The target is a RapH N-terminal domain-containing protein from Bacillus: MLESYIYKKERIPYEVLISKLNTWYTTIRKNMIDETKKKKSKIESLLEEVEMKQEVLLYYQLLDFRHELMLIYLRSKDV

The starting binder is a nanobody (VHH) of 114 residues: QVQLVESGGGLVQVGGSLRLSCVVSGSTRSIYLIGWYRQAPGKRREMVADILGKRRIKYAGSVKGRFTISRDNAKKTSYLQMNNVKPEDTGVYYCRLQYLGDYWGQGTQVTVSS

Co-folded model of the target and the binder:
Amino acid sequence: MLESYIYKKERIPYEVLISKLNTWYTTIRKNMIDETKKKKSKIESLLEEVEMKQEVLLYYQLLDFRHELMLIYLRSKDV
Amino acid sequence: QVQLVESGGGLVQVGGSLRLSCVVSGSTRSIYLIGWYRQAPGKRREMVADILGKRRIKYAGSVKGRFTISRDNAKKTSYLQMNNVKPEDTGVYYCRLQYLGDYWGQGTQVTVSS
Repeated sequence: MLESYIYKKERIPYEVLISKLNTWYTTIRKNMIDETKKKKSKIESLLEEVEMKQEVLLYYQLLDFRHELMLIYLRSKDV
Repeated sequence: QVQLVESGGGLVQVGGSLRLSCVVSGSTRSIYLIGWYRQAPGKRREMVADILGKRRIKYAGSVKGRFTISRDNAKKTSYLQMNNVKPEDTGVYYCRLQYLGDYWGQGTQVTVSS
């Protein structure tokens, strides 16, 4: 049996993704610009590793929307 | 405001090919799920294929190997390439979008004739 085939069939548990989304939310609330960008990138790569549930995808999209609002707010202060 | 417009339905002979399009209007900025569902008369609407982002693709078993879902982000369009169509592929095909909510198009009729 090929190890690559076995590893490719395993999916990341939803609990890991939920934990990362919750941590990302915390960085957004704290205006941690660089940290939120790093966590967003990691989360987007993980979205392809789970069986997608509607509520999880919505949560990610709401956090992404809130992240954009944070960036818009911070950019307006540079004027 | 997000709207979905399907096109490309029509009459196709058994074994033939047809390409459906779904144009997404409005602003979409994050990863979203877009898919195709179909409904034959007297049957429940069923998933045919969906794509999350650029690469996460799923197919119903009945269409796997015959249909291909794709997307063109520049045109905000999803495609369903239907090859080697069968009579059981007849039905109304709906585009579905999951982006800050759940949205459906009005559907496009596909009729497979012998």

The site is mostly helical. Hydrophobic target residues, including Leu47, Met52, Leu57 and Tyr60, lie among the polar Gln54 and Gln61 and the acidic Glu48, Glu51, Asp64 and Glu68. All three binder CDR loops reach this surface. Numbering runs sequentially along each chain and follows no antibody scheme.

All structures and outcomes here come from computation, and none from experiment. Each candidate is compared with the parent sequence, the best design so far, which changes only when a candidate outperforms it.

## Candidate 1: I31Q and K58Y

In CDR1, Ile31 rests against target Glu44 and Tyr60; in CDR2, Lys58 forms a salt bridge with target Glu51. Mutating both leaves predicted binding about level, and the parent sequence stays. Gln31 lies against target Leu47 and Tyr60 and preserves the backbone hydrogen bonds to Tyr60 and Gln61. Binder Tyr58 only grazes the target. Both salt bridges to Glu51, from binder positions 56 and 58, vanish without apparent net cost.

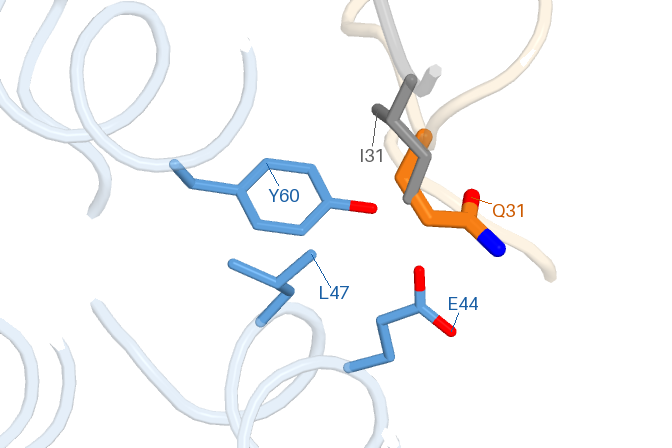
I31Q, with the old side chain in gray, the new one in orange, and target Glu44, Leu47 and Tyr60 in blue. Throughout, dashed lines are the polar contacts of just the one model drawn; the text goes by what most predictions agree on, which may be fewer bonds.

## Candidate 2: R56N and K58Y

CDR2's Arg56 touches target Glu48, hydrogen-bonds to the Val50 backbone and, like binder Lys58, pairs with Glu51. The candidate underperforms in silico. The binder docks differently, and neither new residue makes a steady contact. Removing both positive charges may leave this loop poorly anchored.

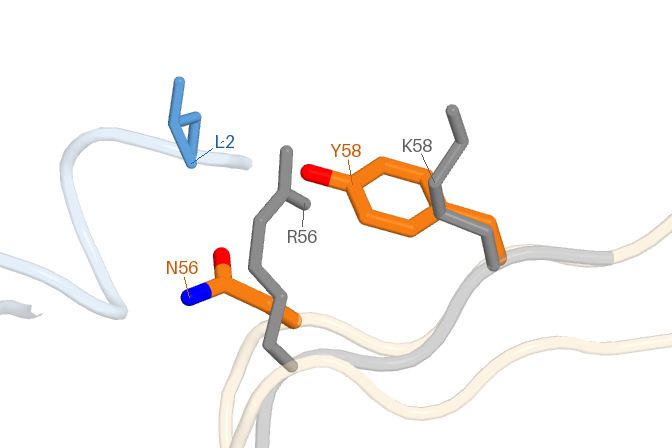
R56N and K58Y near target Leu2, with the old binder laid onto the new pose.

## Candidate 3: I31A and Q98G

Ile31 contacts target Glu44 and Tyr60, while CDR3's Gln98 sits against target Gln54 and bonds through its backbone to Gln61. This pair is predicted to bind worse. No reliable pose emerges. Both mutations remove packing surface, and glycine may also loosen CDR3.

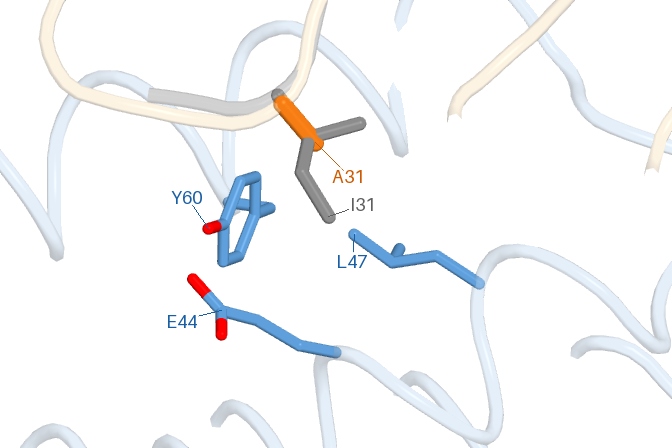
I31A beside target Glu44, Leu47 and Tyr60.

## Candidate 4: K54H and G101F

Lys54 in CDR2 just brushes target Glu48, as Gly101 in CDR3 does target Leu58. The result is a poorer predicted binder. His54 gains a backbone hydrogen bond to target Glu48, and Phe101 finds no lasting partner. These contacts do not explain the decline.

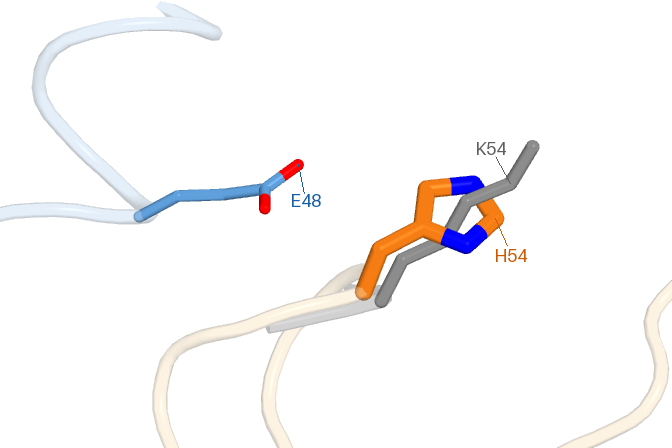
K54H beside target Glu48.

## Candidate 5: Q98H and L100R

In CDR3, Gln98 touches target Gln54, and Leu100 nestles against target Gln61 and Leu62. Predicted binding is far worse, with no dependable pose. A charged arginine plausibly suits the leucine contact poorly, although the histidine may share responsibility.

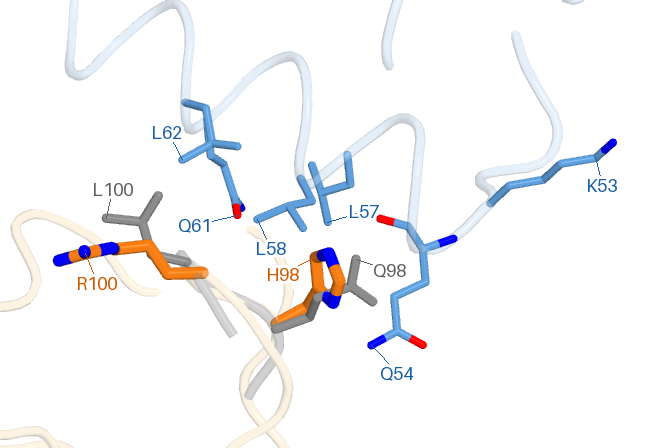
L100R and Q98H laid onto the parent's pose, near target Gln54, Leu58, Gln61 and Leu62.

## Candidate 6: I31Y and Q98T

The mutations replace Ile31, next to target Glu44 and Tyr60, and Gln98, next to target Gln54. In silico, the candidate underperforms. Tyr31 spreads across target Glu44, Leu47, Glu48 and Tyr60, and Thr98 meets target Leu57. However, target Tyr60 loses its backbone bond from position 31 and its contact with binder Ser30, so the bulky ring may displace CDR1.

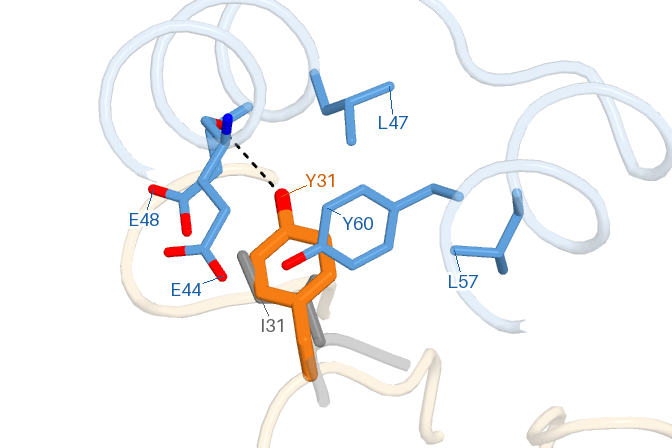
I31Y among target Glu44, Leu47, Glu48, Leu57 and Tyr60.

## Candidate 7: K58N and Q98F

Lys58 pairs with target Glu51, and Gln98 leans on target Gln54. Their replacement gives a much poorer predicted binder that lacks a trustworthy pose. Asparagine gives up charge and reach while phenylalanine adds bulk, and this candidate cannot separate the effects.

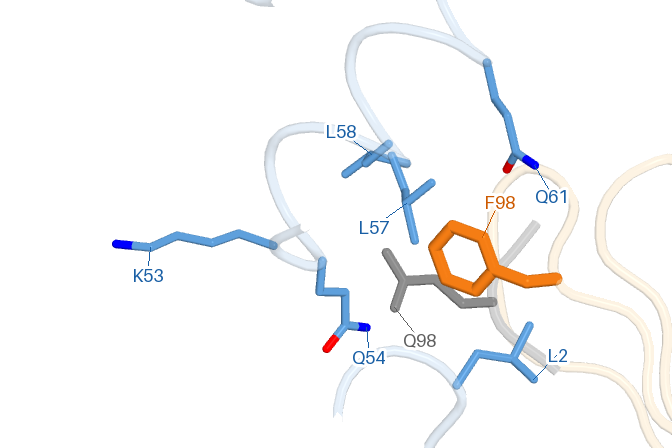
Q98F near target Gln54, Leu57, Leu58 and Gln61.

## Candidate 8: I31K and L33D

Both positions are in CDR1, where Ile31 meets target Glu44 and Tyr60 and Leu33 skims target Leu57. The candidate underperforms by a wide margin in silico, and its placement is uncertain. Burying charges beside hydrophobic residues strips them of water, a likely penalty here.

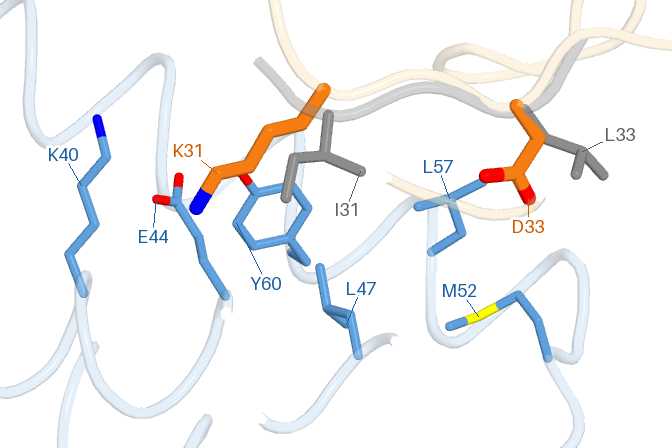
I31K and L33D laid onto the parent's pose, near target Glu44, Leu47, Met52, Leu57 and Tyr60.

## Candidate 9: I31Q and R56N

Ile31 lies against target Glu44 and Tyr60, while Arg56 engages target Glu48, Val50 and Glu51. The combination outperforms in silico and becomes the parent sequence.

Gln31 adds contact with target Leu47. Asn56 hydrogen-bonds to target Arg11 and to the backbones of Leu47 and Val50, and touches Glu48 and Met52. Binder Arg55 gains a salt bridge to target Glu49, while binder Lys58 loses its own. A short amide, able to donate and accept hydrogen bonds, probably lets CDR2 settle closer. Neither mutation helped alongside K58Y, so context seems to matter.

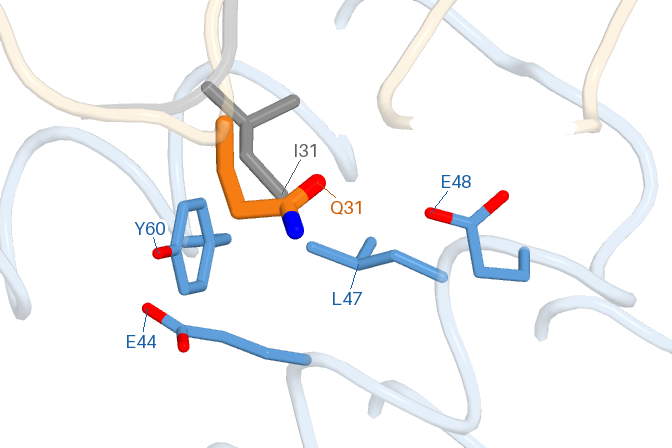
I31Q beside target Glu44, Leu47, Glu48 and Tyr60.

## Candidate 10: K54I and Y59W

In CDR2, Lys54 now bonds through its backbone to target Glu48, and Tyr59 has no steady partner. This candidate is predicted to bind far worse. Ile54 merely rests against target Glu48, Trp59 stays unengaged, and binder Leu52 loses target Leu47. The loop may have shifted, though the contacts hardly explain so large a drop.

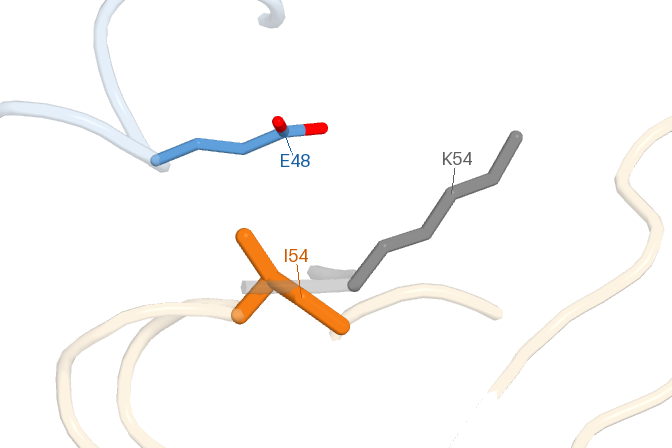
K54I beside target Glu48.

## Candidate 11: R55T and N56L

Binder Arg55 bonds to target Glu48 and Glu49, and Asn56 to target Arg11, Leu47 and Val50. Changing both yields a far poorer predicted binder with no settled pose. Leucine's side chain cannot hydrogen-bond and threonine has no charge, so CDR2's polar network probably collapses.

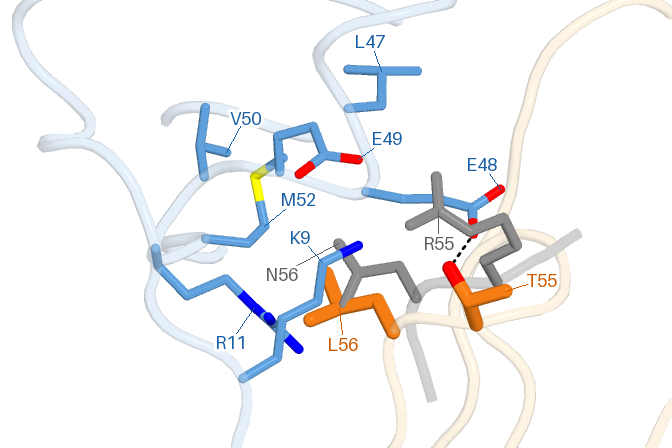
N56L and R55T near target Arg11, Leu47, Glu48, Glu49 and Val50.

## Candidate 12: K58Y and Q98F

Binder Lys58 now has no stable contact, and Gln98 hydrogen-bonds to target Gln61. The candidate is predicted to bind better, and both mutations carry forward.

Tyr58 lies against target Arg11 and Met52, bonding to Arg11 and the Met52 backbone. Phe98 covers target Gln54, Leu57 and Leu58 while keeping the backbone bond to Gln61, and binder Arg96 gains a bond to target Gln54. The rings likely bury more hydrophobic surface. Both mutations appeared earlier without benefit, so their value probably depends on their partners.

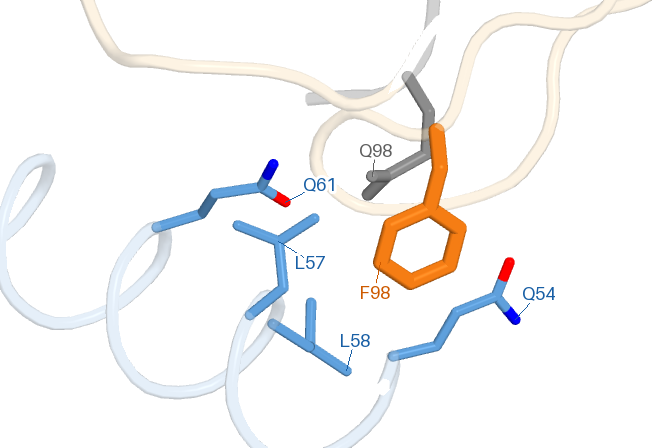
Q98F against target Gln54, Leu57, Leu58 and Gln61.

## Candidate 13: Y58E and L100H

Binder Tyr58 engages target Arg11 and Met52, and Leu100 contacts target Gln61 and Leu62. The mutant is predicted to bind much worse, and no convincing pose forms. Glutamate might pair with target Arg11, but Glu51 nearby could repel it, and both mutations sacrifice hydrophobic surface.

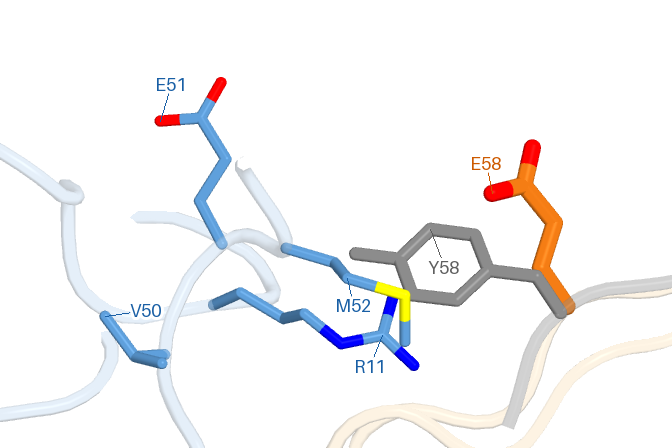
Y58E laid onto the parent's pose, near target Arg11, Val50, Glu51 and Met52.

## Candidate 14: Q31T and Y58N

Gln31 sits against target Leu47 and Tyr60, and Tyr58 against target Arg11 and Met52. The candidate underperforms heavily in silico, without a clear docking position. Both replacements may be too short to reach those partners.

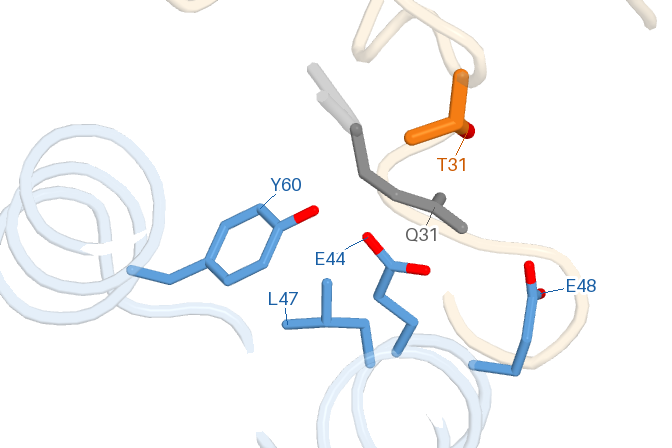
Q31T laid onto the parent's pose, near target Glu44, Leu47, Glu48 and Tyr60.

## Candidate 15: Y58I and F98H

Binder Tyr58 bonds to target Arg11 and Met52, while Phe98 covers target Gln54, Leu57 and Leu58. A far poorer predicted binder results, with its pose unresolved. Isoleucine lacks tyrosine's hydroxyl, and histidine is more polar than phenylalanine; either could be costly.

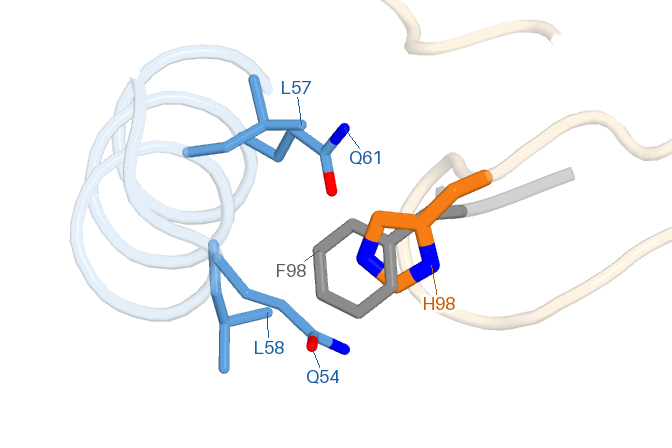
F98H near target Gln54, Leu57, Leu58 and Gln61.

## Candidate 16: L52A and R55H

In CDR2, Leu52 contacts target Leu47 and Leu57, and Arg55 lies along target Glu48. This pair is predicted to bind worse. Ala52 reaches only target Met52, His55 keeps just the backbone bond to Glu48, and binder Tyr58 loses its hydrogen bonds. Reduced packing may unsettle the whole loop.

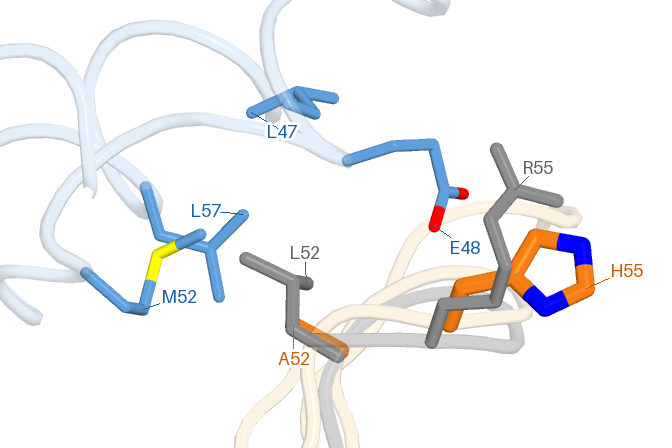
L52A and R55H near target Leu47, Glu48, Met52 and Leu57.

## Candidate 17: F98W and Y99L

In CDR3, Phe98 rests on target Gln54, Leu57 and Leu58, and Tyr99 on target Gln61. The candidate underperforms sharply in silico and yields no credible pose. Tryptophan may be too large, or the ring at 99 may be needed.

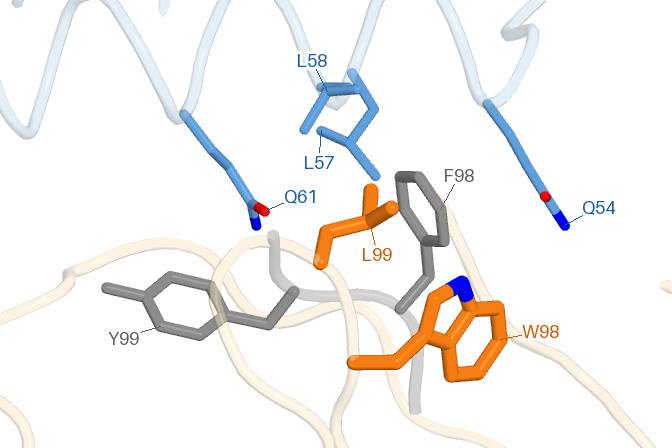
F98W and Y99L near target Gln54, Leu57, Leu58 and Gln61.

## Candidate 18: S30A and L33F

In CDR1, Ser30 touches target Tyr60 and Asp64, and Leu33 touches target Met52. This is a better predicted binder, and it becomes the parent sequence.

Ala30 adds contact with target Gln61, and Phe33 spans target Met52 and Leu57. Binder Arg29 gains a salt bridge to target Asp64, although binder Tyr58 loses its bond to target Arg11. Fuller hydrophobic packing is a plausible cause, but neither mutation is tested alone.

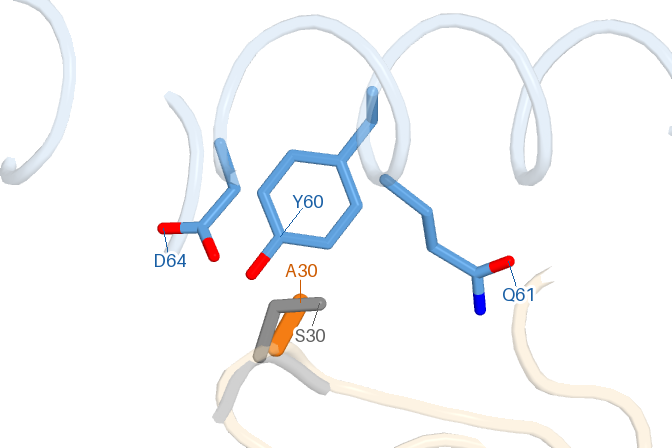
S30A beside target Tyr60, Gln61 and Asp64.

## Candidate 19: Y58W and F98P

Binder Tyr58 leans on target Arg11 and bonds to the Val50 and Met52 backbones. Phe98 covers target Gln54, Leu57 and Leu58 and bonds through its backbone to Gln61. Predicted binding is far worse, and the pose is indeterminate. Proline lacks both the aromatic ring and a backbone NH, while tryptophan lacks the hydroxyl.

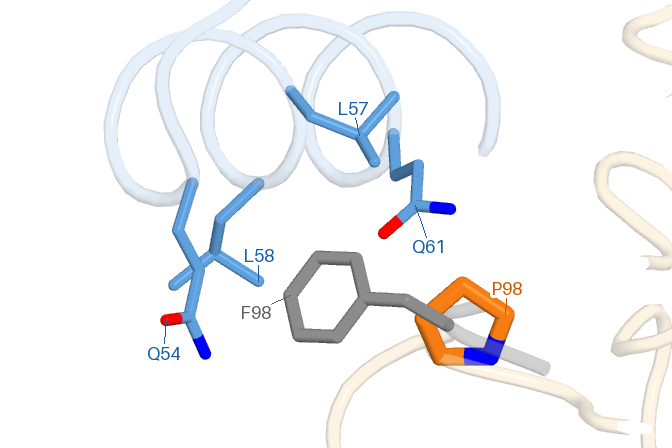
F98P near target Gln54, Leu57, Leu58 and Gln61.

## What the predictions favor

The best design is candidate 18: QVQLVESGGGLVQVGGSLRLSCVVSGSTRAQYFIGWYRQAPGKRREMVADILGKRNIYYAGSVKGRFTISRDNAKKTSYLQMNNVKPEDTGVYYCRLFYLGDYWGQGTQVTVSS

It carries S30A, I31Q, L33F, R56N, K58Y and Q98F. It is predicted to bind far better than the starting nanobody, with moderate confidence in the modelled interface.

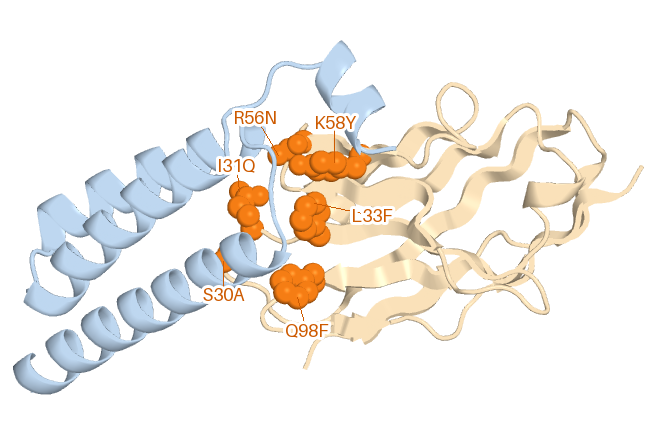
The final complex, with the target in pale blue, the binder in pale orange and the mutated side chains as orange spheres.

Because mutations come in pairs, individual preferences remain inferences. The predictions favor covering target Leu47, Met52, Leu57, Leu58 and Leu62 with hydrophobic binder residues: Phe33, Leu52, Phe98 and Leu100. Against target Tyr60, they favor a small Ala30 and a slender, uncharged Gln31. Backbone bonds from binder positions 31, 98 and 100 hold target Gln61, and binder Tyr99 rests against it.

Around this core, the predictions favor hydrogen-bonding side chains: binder Asn56 and Tyr58 for target Arg11 and the exposed backbone from Leu47 to Met52, and binder Arg96 for target Gln54. Binder Lys54 and Arg55 engage target Glu48, and binder Arg29 pairs with target Asp64 and Glu68, whereas the salt bridges to Glu51 appear dispensable.

The predictions disfavor charges at binder positions 31, 33 and 100, shrinking 31 or 52, and removing the hydrogen-bonding groups at 56 and 58. Bulk alone is no remedy, since every candidate that adds tryptophan is predicted to bind far worse.